A nanobody against gluconokinase, swap by swap

The surface covered by this nanobody lay across several helices of gluconokinase from Azospirillaceae, taking in a neighbouring strand and the loop leading into it. It offered nonpolar side chains, scattered polar groups and exposed backbone.

Target sequence: MNGSSSAPVPGMPPGSPASPSAPSSGDAGPPIVVVMGVAGCGKSSVGQTLALALGLGFVEGDVHHPPANIAKMSSGIPLTDADRDGWLGTLAGFIAEADREGRGLVVACSALKRRYRDRLRGGAKRVVFLHLHGDKALIASRMGARSSHFMPMALVDSQFADLEMPGPDEAVLSYEVTLAVESIVADAHARLTGGDKKSGGTP

Starting nanobody: QLQLVESGGGLVQAGGSLRLSCTASGSFNDFGWFRQGPGKEREFVAYITSEGDRPYYADSVKGRFTISRDNAKNTLYLQMNSLKSEDTAVYYCAALRPGPVGEVVWGKGTRVTVSS

Folding the sequences together gives this model.
């Protein structure tokens, strides 16, 4: 049982936590979940409800955009990769902190491109994406009914064009937006806690 | 600061009913009930959303428990019917604090004992 090979590296800070009683497996801690999808797909509703069901904190990604990004989106102008860089860094920071502290977290973030998802994961192995997807027409009709004002309907087209579907190598749970929020959350909760539950992994 | 105070716990015979209350001081989004039985980890019981009054229940309580909220009184309720000895636990109210980083705030708990 001499399986540990993590010897300290010269010059590396001694900040590696000693393994107290056995927290060390990559999937041992409470989950970190990024609820992703285009505007209008229900990220905030699903994310808030899932966070409560898991007993975890919730980060609303959109409120962390700088004012310039909010202005662009409100004017119907799509954001560029450069516009998103600081924003993704802020959200990745919340995720990295939760991972370091052994906490779970739920984050609502569109995360449309693989590059953005990689940035959000960083070095954290516990990150799972929850992708809410559906037809553009359905999502557009939902946005009209909700009167969301800083994400005009014209931006829906650009977001669908930006969306890079998660690959099979990504840890992703996928749900159609036609499902009720409670159904999505019930299934995601079961998969994250109950389907292969391991002792000590719950909140 | 959001604070949650549970009440309504007590001793009840199996098959009986009990209603828990949770009063919040401050603004909140979703509400939930959790419980912790003797020697067990805290487990999810039910939640209700801030906007839709759309409840969700753990399988062990479906059909027996009903969660509700009264926004005017800033109060969350858990109606527990057909109680079983397995429902014996300390029951905790939880809420998601509003804001850019929504933390779960926990109450101090109220004890429910179901005697057979």
């Amino acid at each position: 049982m001499n399986g540990s090979s993590s010897a300290p590296v010269p010059g590396m800070p001694p900040g590696s936590p000693a393994s107290p009683s056995a927290p060390s497996s990559g999937d041992a801690g409470p989950p970190i979940v990024v609820v992703m999808g285009v505007a209008g797909c229900g990220k905030s509703s699903v994310g808030q409800t899932l966070a409560l069901a898991l007993g975890l904190g919730f980060v609303e990604g959109d409120v962390h955009h700088p004012p310039a990004n909010i202005a662009k989106m409100s004017s119907g102008i799509p954001l560029t990769d450069a516009d998103r860089d600081g924003w993704l860094g802020t959200l990745a920071g919340f995720i990295a902190e939760a991972d370091r502290e052994g906490r779970g977290l739920v984050v609502a973030c569109s995360a449309l491109k693989r590059r953005y998802r990689d940035r959000l994961r960083g070095g954290a192995k516990r990150v799972v994406f929850l992708h809410l997807h559906g037809d553009k027409a359905l999502i557009a009709s939902r946005m009209g009914a909700r009167s969301s004002h800083f994400m005009p309907m014209a931006l829906v087209d650009s977001q669908f064009a930006d969306l890079e579907m998660p690959g099979p190598d990504e840890a992703v749970l996928s749900y159609e937006v036609t499902l009720a929020v409670e159904s999505i959350v019930a299934d995601a909760h079961a998969r994250l806690t109950g389907g292969d539950k391991k002792s000590g992994g719950t909140p | 600061q959001l604070q949650l105070v549970e009440s309504g716990g007590g001793l009840v015979q199996a098959g009986g009913s009990l209603r828990l209350s949770c009063t919040a001081s401050g603004s909140f989004n979703d509400f939930g009930w959790f419980r912790q039985g003797p020697g067990k980890e805290r487990e999810f019981v039910a939640y209700i959303t801030s906007e839709g009054d759309r409840p969700y229940y753990a399988d062990s309580v479906k059909g027996r428990f009903t969660i509700s909220r009264d926004n005017a009184k800033n109060t969350l309720y858990l109606q527990m019917n057909s109680l079983k000895s397995e429902d014996t636990a300390v029951y905790y109210c939880a809420a998601l604090r509003p804001g850019p980083v929504g933390e779960v705030v926990w109450g101090k708990g109220t004890r429910v004992t179901v005697s057979s």

All structures and outcomes were computed rather than measured, with each swap judged by how a predictive model rated the interface. Residues are numbered sequentially along each chain, not by an antibody scheme.

At the start, binder D30 and Y47 lay against the target helix bearing T49 and A53, while the binder loop from L96 to V104 ran alongside target F58 and E60. Each candidate was made from, and compared with, the current lead, meaning the best design up to that point.

The first candidate, D30Y with S50N, ranked lower than the start. Binder D30 had hydrogen-bonded to target T49 and rested against L52, whereas binder S50 had no steady partner. The model could not place the variant reliably, so the loss of the aspartate's bonds was only a possible cause.

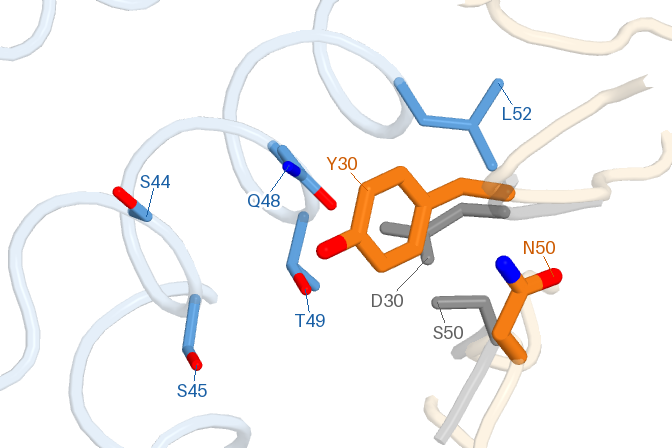
D30Y and S50N on the earlier pose, with old side chains gray, new ones orange, and target residues including S45, T49 and L52 blue. The close-ups each come from a single predicted structure, whose polar contacts are dashed; only those that persist from model to model count as bonds in the text.

D30K, Y47T and P100W together came out far ahead in the prediction and became the current lead. Binder K30 still hydrogen-bonded to target T49, and the small T47 only grazed the helix that tyrosine had pressed against. Binder W100 gave up proline's backbone bond to target E60, kept the one to H64, and laid its broad ring against H64 and F94. The nanobody shifted, bringing its Y56 onto target A53 and V185. Better packing plausibly helped, but no single swap could take the credit.

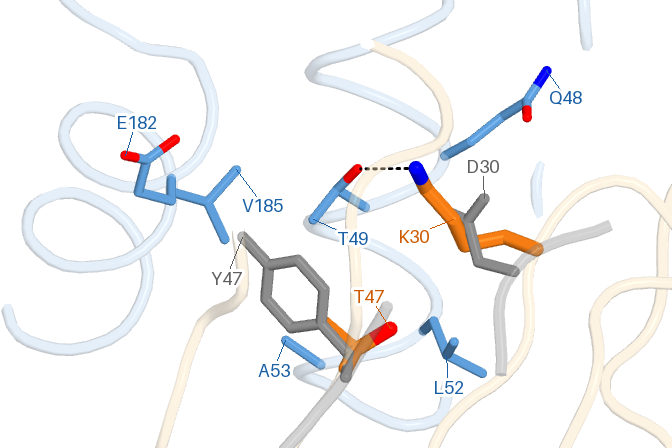
D30K and Y47T beside target T49, L52, A53 and V185.

W100S left the ranking about level and was not kept. In a shifted pose, serine traded tryptophan's contacts with target H64 and F94 for a backbone bond to E60 and contact with V63. The large ring therefore seemed dispensable.

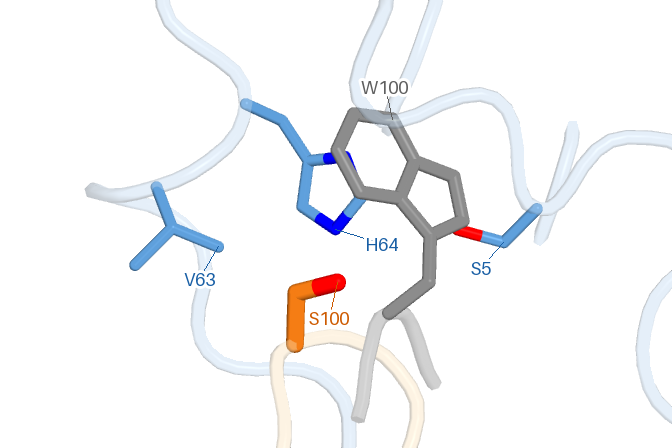
W100S near target V63 and H64, with the old binder laid onto the new pose.

The combination K30D, T49H and V104F ranked far lower. In the lead, binder K30 bonded to target T49, the binder's own T49 met target V181, and binder V104 sat against target G55 and L56. With no dependable structure, the charge reversal could not be separated from the added bulk.

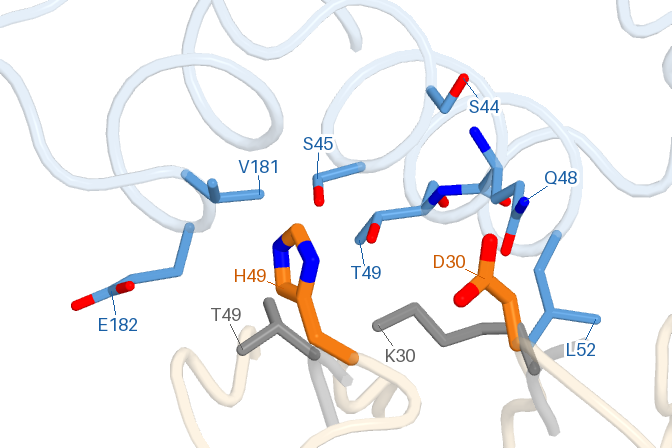
K30D and T49H on the earlier pose, near target Q48, T49 and V181.

L96H alone was predicted to destabilize the complex greatly. Leucine had nestled against target Q48 and F58, and the histidine variant found no convincing placement. A flexible, nonpolar side chain apparently suited this spot better than a polar ring.

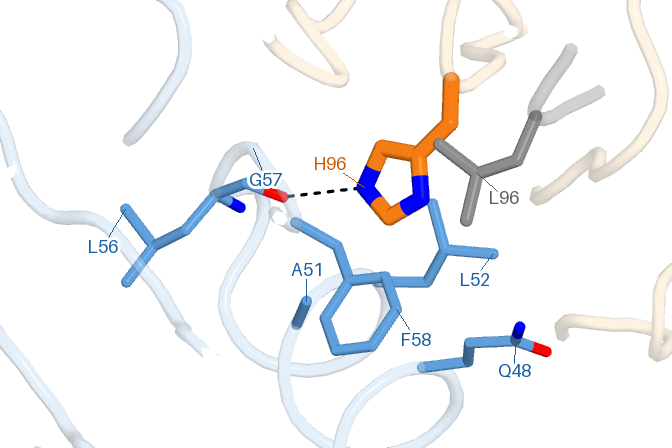
L96H among target Q48, A51, L52 and F58.

A candidate carrying F31V, G32L and L96D fell far behind in the prediction. Binder F31 and G32 had only brushed target L52. Putting a charge where leucine met target F58 may have been costly, since a buried carboxylate must shed water, but the pose was uncertain and the other swaps could also have hurt.

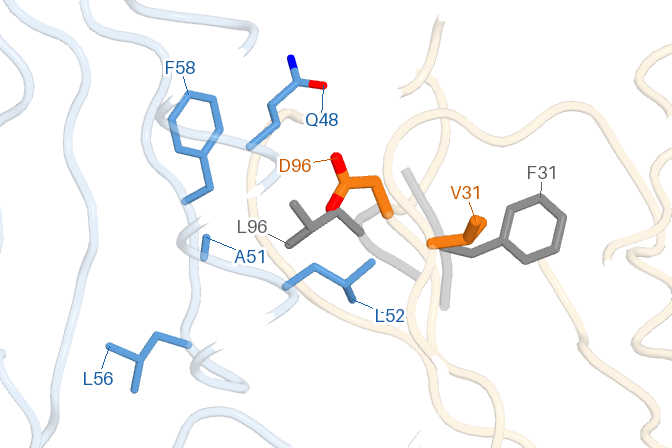
L96D and F31V on the earlier pose, near target Q48, L52 and F58.

Pairing G32A with R54G lowered the ranking. Alanine's methyl group settled against target L52, but glycine lost arginine's contact with target E182. As the binder moved, its Y56 picked up E182 and its V104 left target G55. The losses seemed to outweigh the new packing.

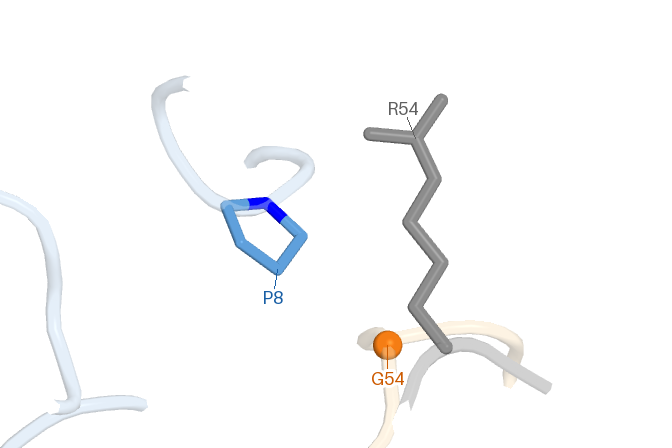
R54G with target P8, the old binder laid onto the new pose.

V101Y ranked higher and was carried into the current lead. Tyrosine touched the same target residues as valine, V59 and F94, in a shifted pose. An aromatic ring may have covered this nonpolar patch more fully, though the unchanged partners did not themselves explain the gain.

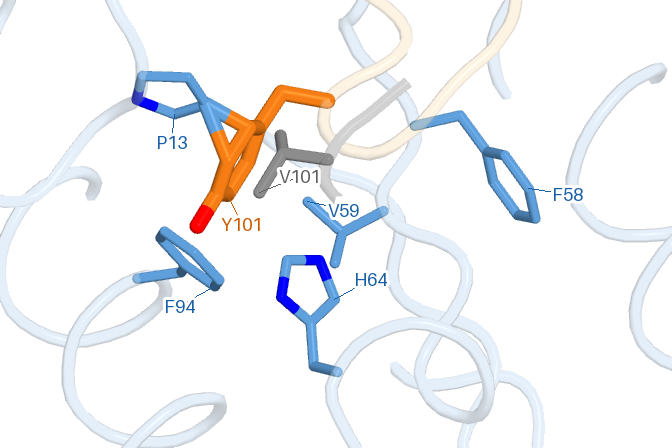
V101Y beside target P13, V59 and F94.

With T47Y, G102R and V104I, the design came out far behind. Binder G102 had formed a backbone hydrogen bond with target F58, binder V104 had leaned on target L56, and binder T47 had made only glancing contact. Every swap added bulk, but no trustworthy pose emerged to show whether crowding was responsible.

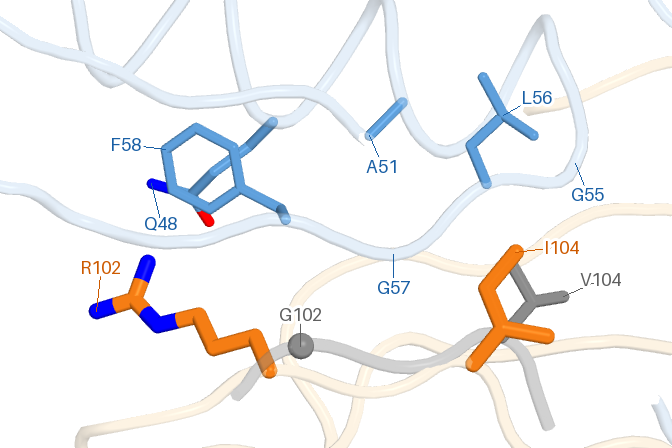
V104I and G102R near target G55, L56 and F58.

R54F with L96Q ranked much lower. Binder R54 had by now formed a salt bridge with target E182, which phenylalanine could not reproduce, and glutamine put a polar amide where leucine had met target Q48 and F58. Either might have contributed, as the variant's position was unresolved.

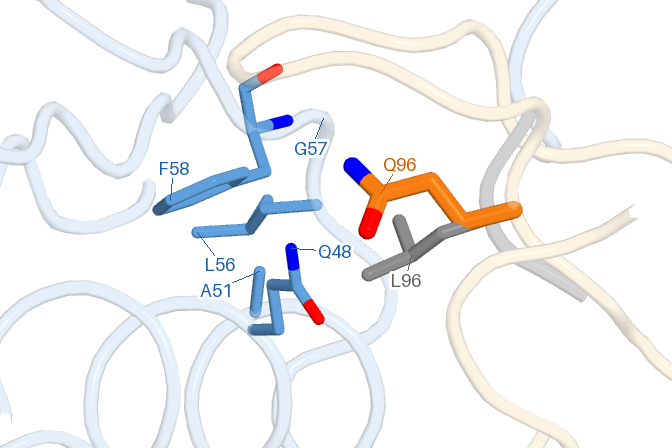
L96Q on the earlier pose, near target Q48, A51 and F58.

F31A and L96F were together predicted to destabilize the complex severely. One removed a ring that skimmed target L52, and the other introduced a ring beside target Q48 and F58. The model settled on no clear arrangement. Being nonpolar was perhaps not enough at binder position 96, although F31A clouded that reading.

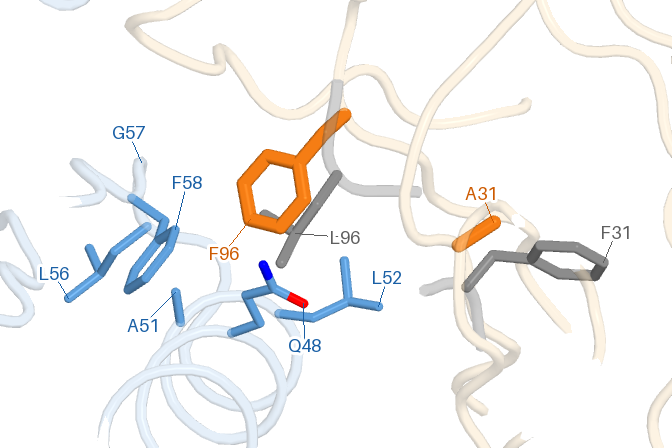
L96F and F31A near target Q48, L52 and F58.

Y101F with G102Q came out ahead in the prediction, and both entered the current lead. Lacking the hydroxyl, binder F101 kept target V59 and exchanged F94 for P13 and L105, all nonpolar partners. Binder Q102 preserved the backbone bond to target F58, while also lying against that residue and hydrogen-bonding to target Q48. Elsewhere, binder E51 reached target V181 and binder L96 lost target F58. Either swap, or both, could have supplied the gain.

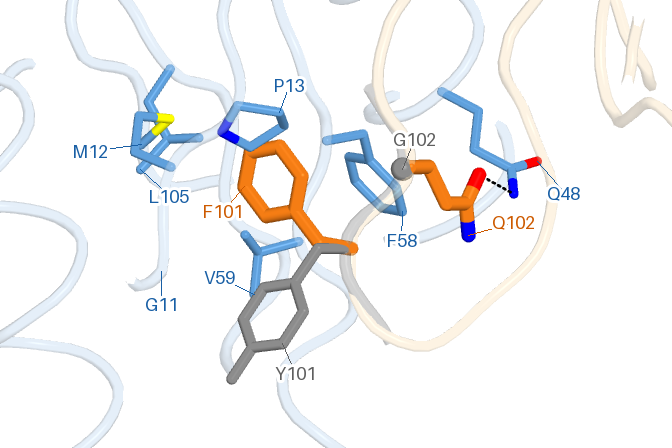
Y101F and G102Q among target P13, Q48, F58, V59 and L105.

The candidate with P55H and Q102H ranked far lower. Binder P55 had scarcely reached target E182, whereas binder Q102 had engaged both Q48 and F58 of the target. Histidine may have been a poor substitute for glutamine's flexible amide, or proline may have held the backbone in shape. There was no reliable structure to decide between them.

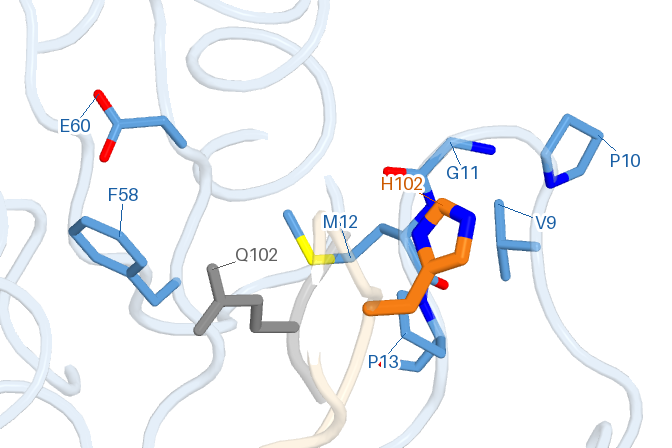
Q102H on the earlier pose, near target P13, F58 and E60.

N29S plus Y56S put the design far behind. Binder position 29 merely grazed target Q48 before and after. Binder Y56, however, had spread across target A53, V185, A186 and H189 and hydrogen-bonded to H189, while serine reached only E182 in a shifted pose. Losing a ring that bridged the helices was the likelier cause.

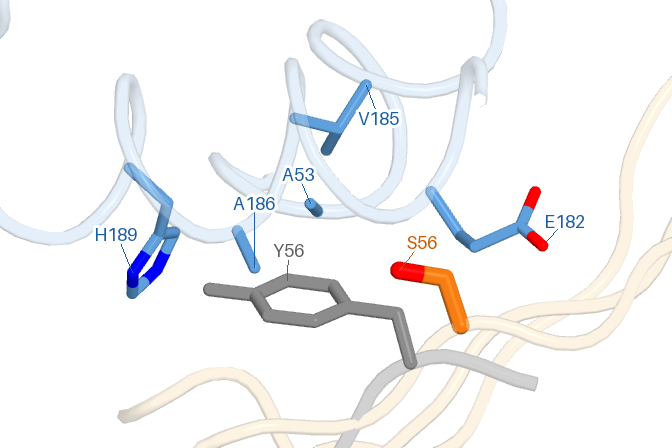
Y56S beside target A53, E182, V185 and H189.

K30A, S50K and L96K sharply lowered the ranking. Binder K30 had stretched along target Q48, T49 and L52, a reminder that lysine offers a long hydrocarbon stem as well as a charge. Binder S50 had hydrogen-bonded to target S45, and binder L96 had touched target Q48. The variant could not be placed with confidence, leaving the blame unassigned.

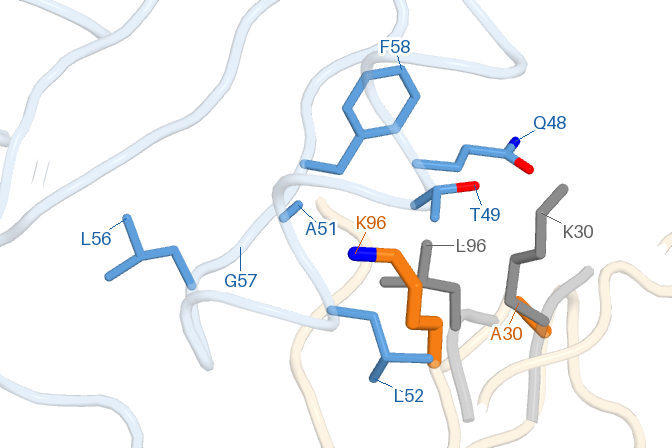
L96K and K30A near target Q48, T49, L52 and F58.

E51D, L96H and V104I came out behind the current lead. This time histidine found a place, leaving target Q48 to rest on A51 and L52 and bond to the backbone of L56. Meanwhile, the shorter binder D51 hardly reached target V181, binder I104 kept target G55 but lost L56, and binder F101 slipped off target P13. A new hydrogen bond did not guarantee a better design.

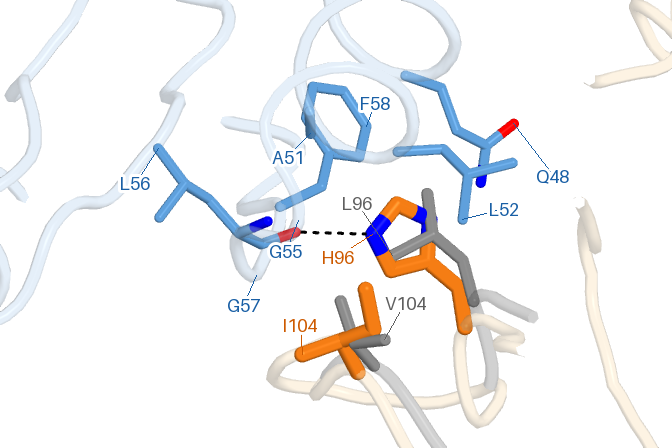
L96H and V104I beside target A51, L52, G55 and L56.

For K30S with L96D, the prediction was a much less stable complex. Serine was probably too short to cover target Q48, T49 and L52 as lysine had, and aspartate again replaced leucine with a charge. No firm pose was available to confirm either explanation.

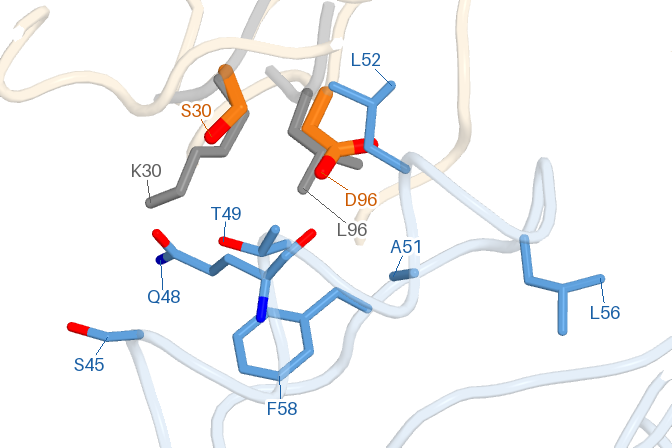
L96D and K30S near target Q48, T49, L52 and F58.

Y56S combined with F101V ranked far lower. Serine again met only target E182, and valine touched target V59 and F94 but missed P13 and L105. The binder shifted, and its F34, F44 and E51 lost target G55, H189 and V181, respectively. Shrinking both aromatic residues appeared to loosen contacts well beyond the swaps.

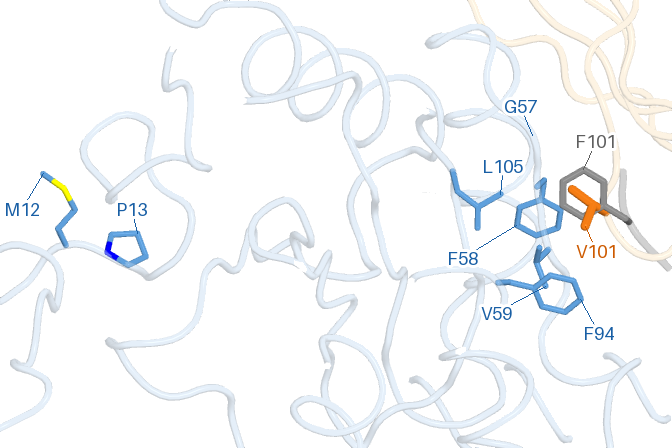
F101V among target P13, V59, F94 and L105.

The best design overall was the lead produced by Y101F and G102Q. Relative to the start it carried D30K, Y47T, P100W, V101F and G102Q, and it ranked far higher, with a confidently predicted interface.

Final nanobody: QLQLVESGGGLVQAGGSLRLSCTASGSFNKFGWFRQGPGKEREFVATITSEGDRPYYADSVKGRFTISRDNAKNTLYLQMNSLKSEDTAVYYCAALRPGWFQEVVWGKGTRVTVSS

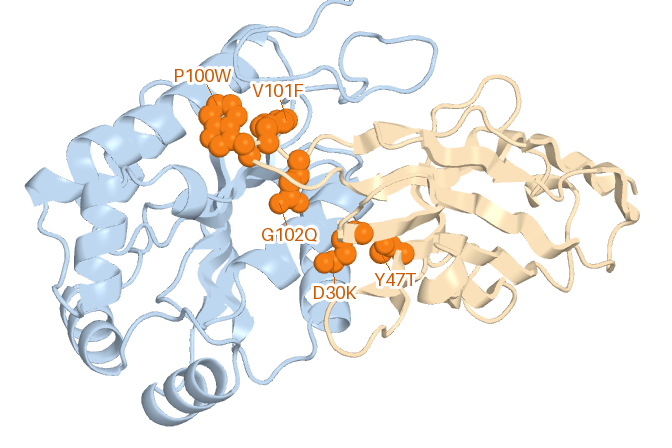
The whole final complex, with the target pale blue, the binder pale orange and side chains that differ from the start as orange spheres.

Against this target, the predictions favored aromatic side chains on separate nonpolar patches: tyrosine at binder position 56, spanning target A53, V185 and H189, and phenylalanine or tyrosine at 101, over target V59. They also favored leucine at binder position 96. Every candidate that replaced it fell behind, whether with a charged, polar or aromatic residue, though only histidine was tested alone.

With less certainty, because the swaps came in groups, the predictions favored binder K30 along the helix bearing target T49, a small threonine at binder position 47, and binder Q102 bonding to target Q48 and the backbone of F58. They also supported keeping binder R54 opposite target E182 and binder V104 against target G55 and L56. Binder position 100 accepted tryptophan or serine about equally. The changes to avoid, by these predictions, were replacing L96, shrinking Y56 or F101, and trading K30 for a short or acidic side chain.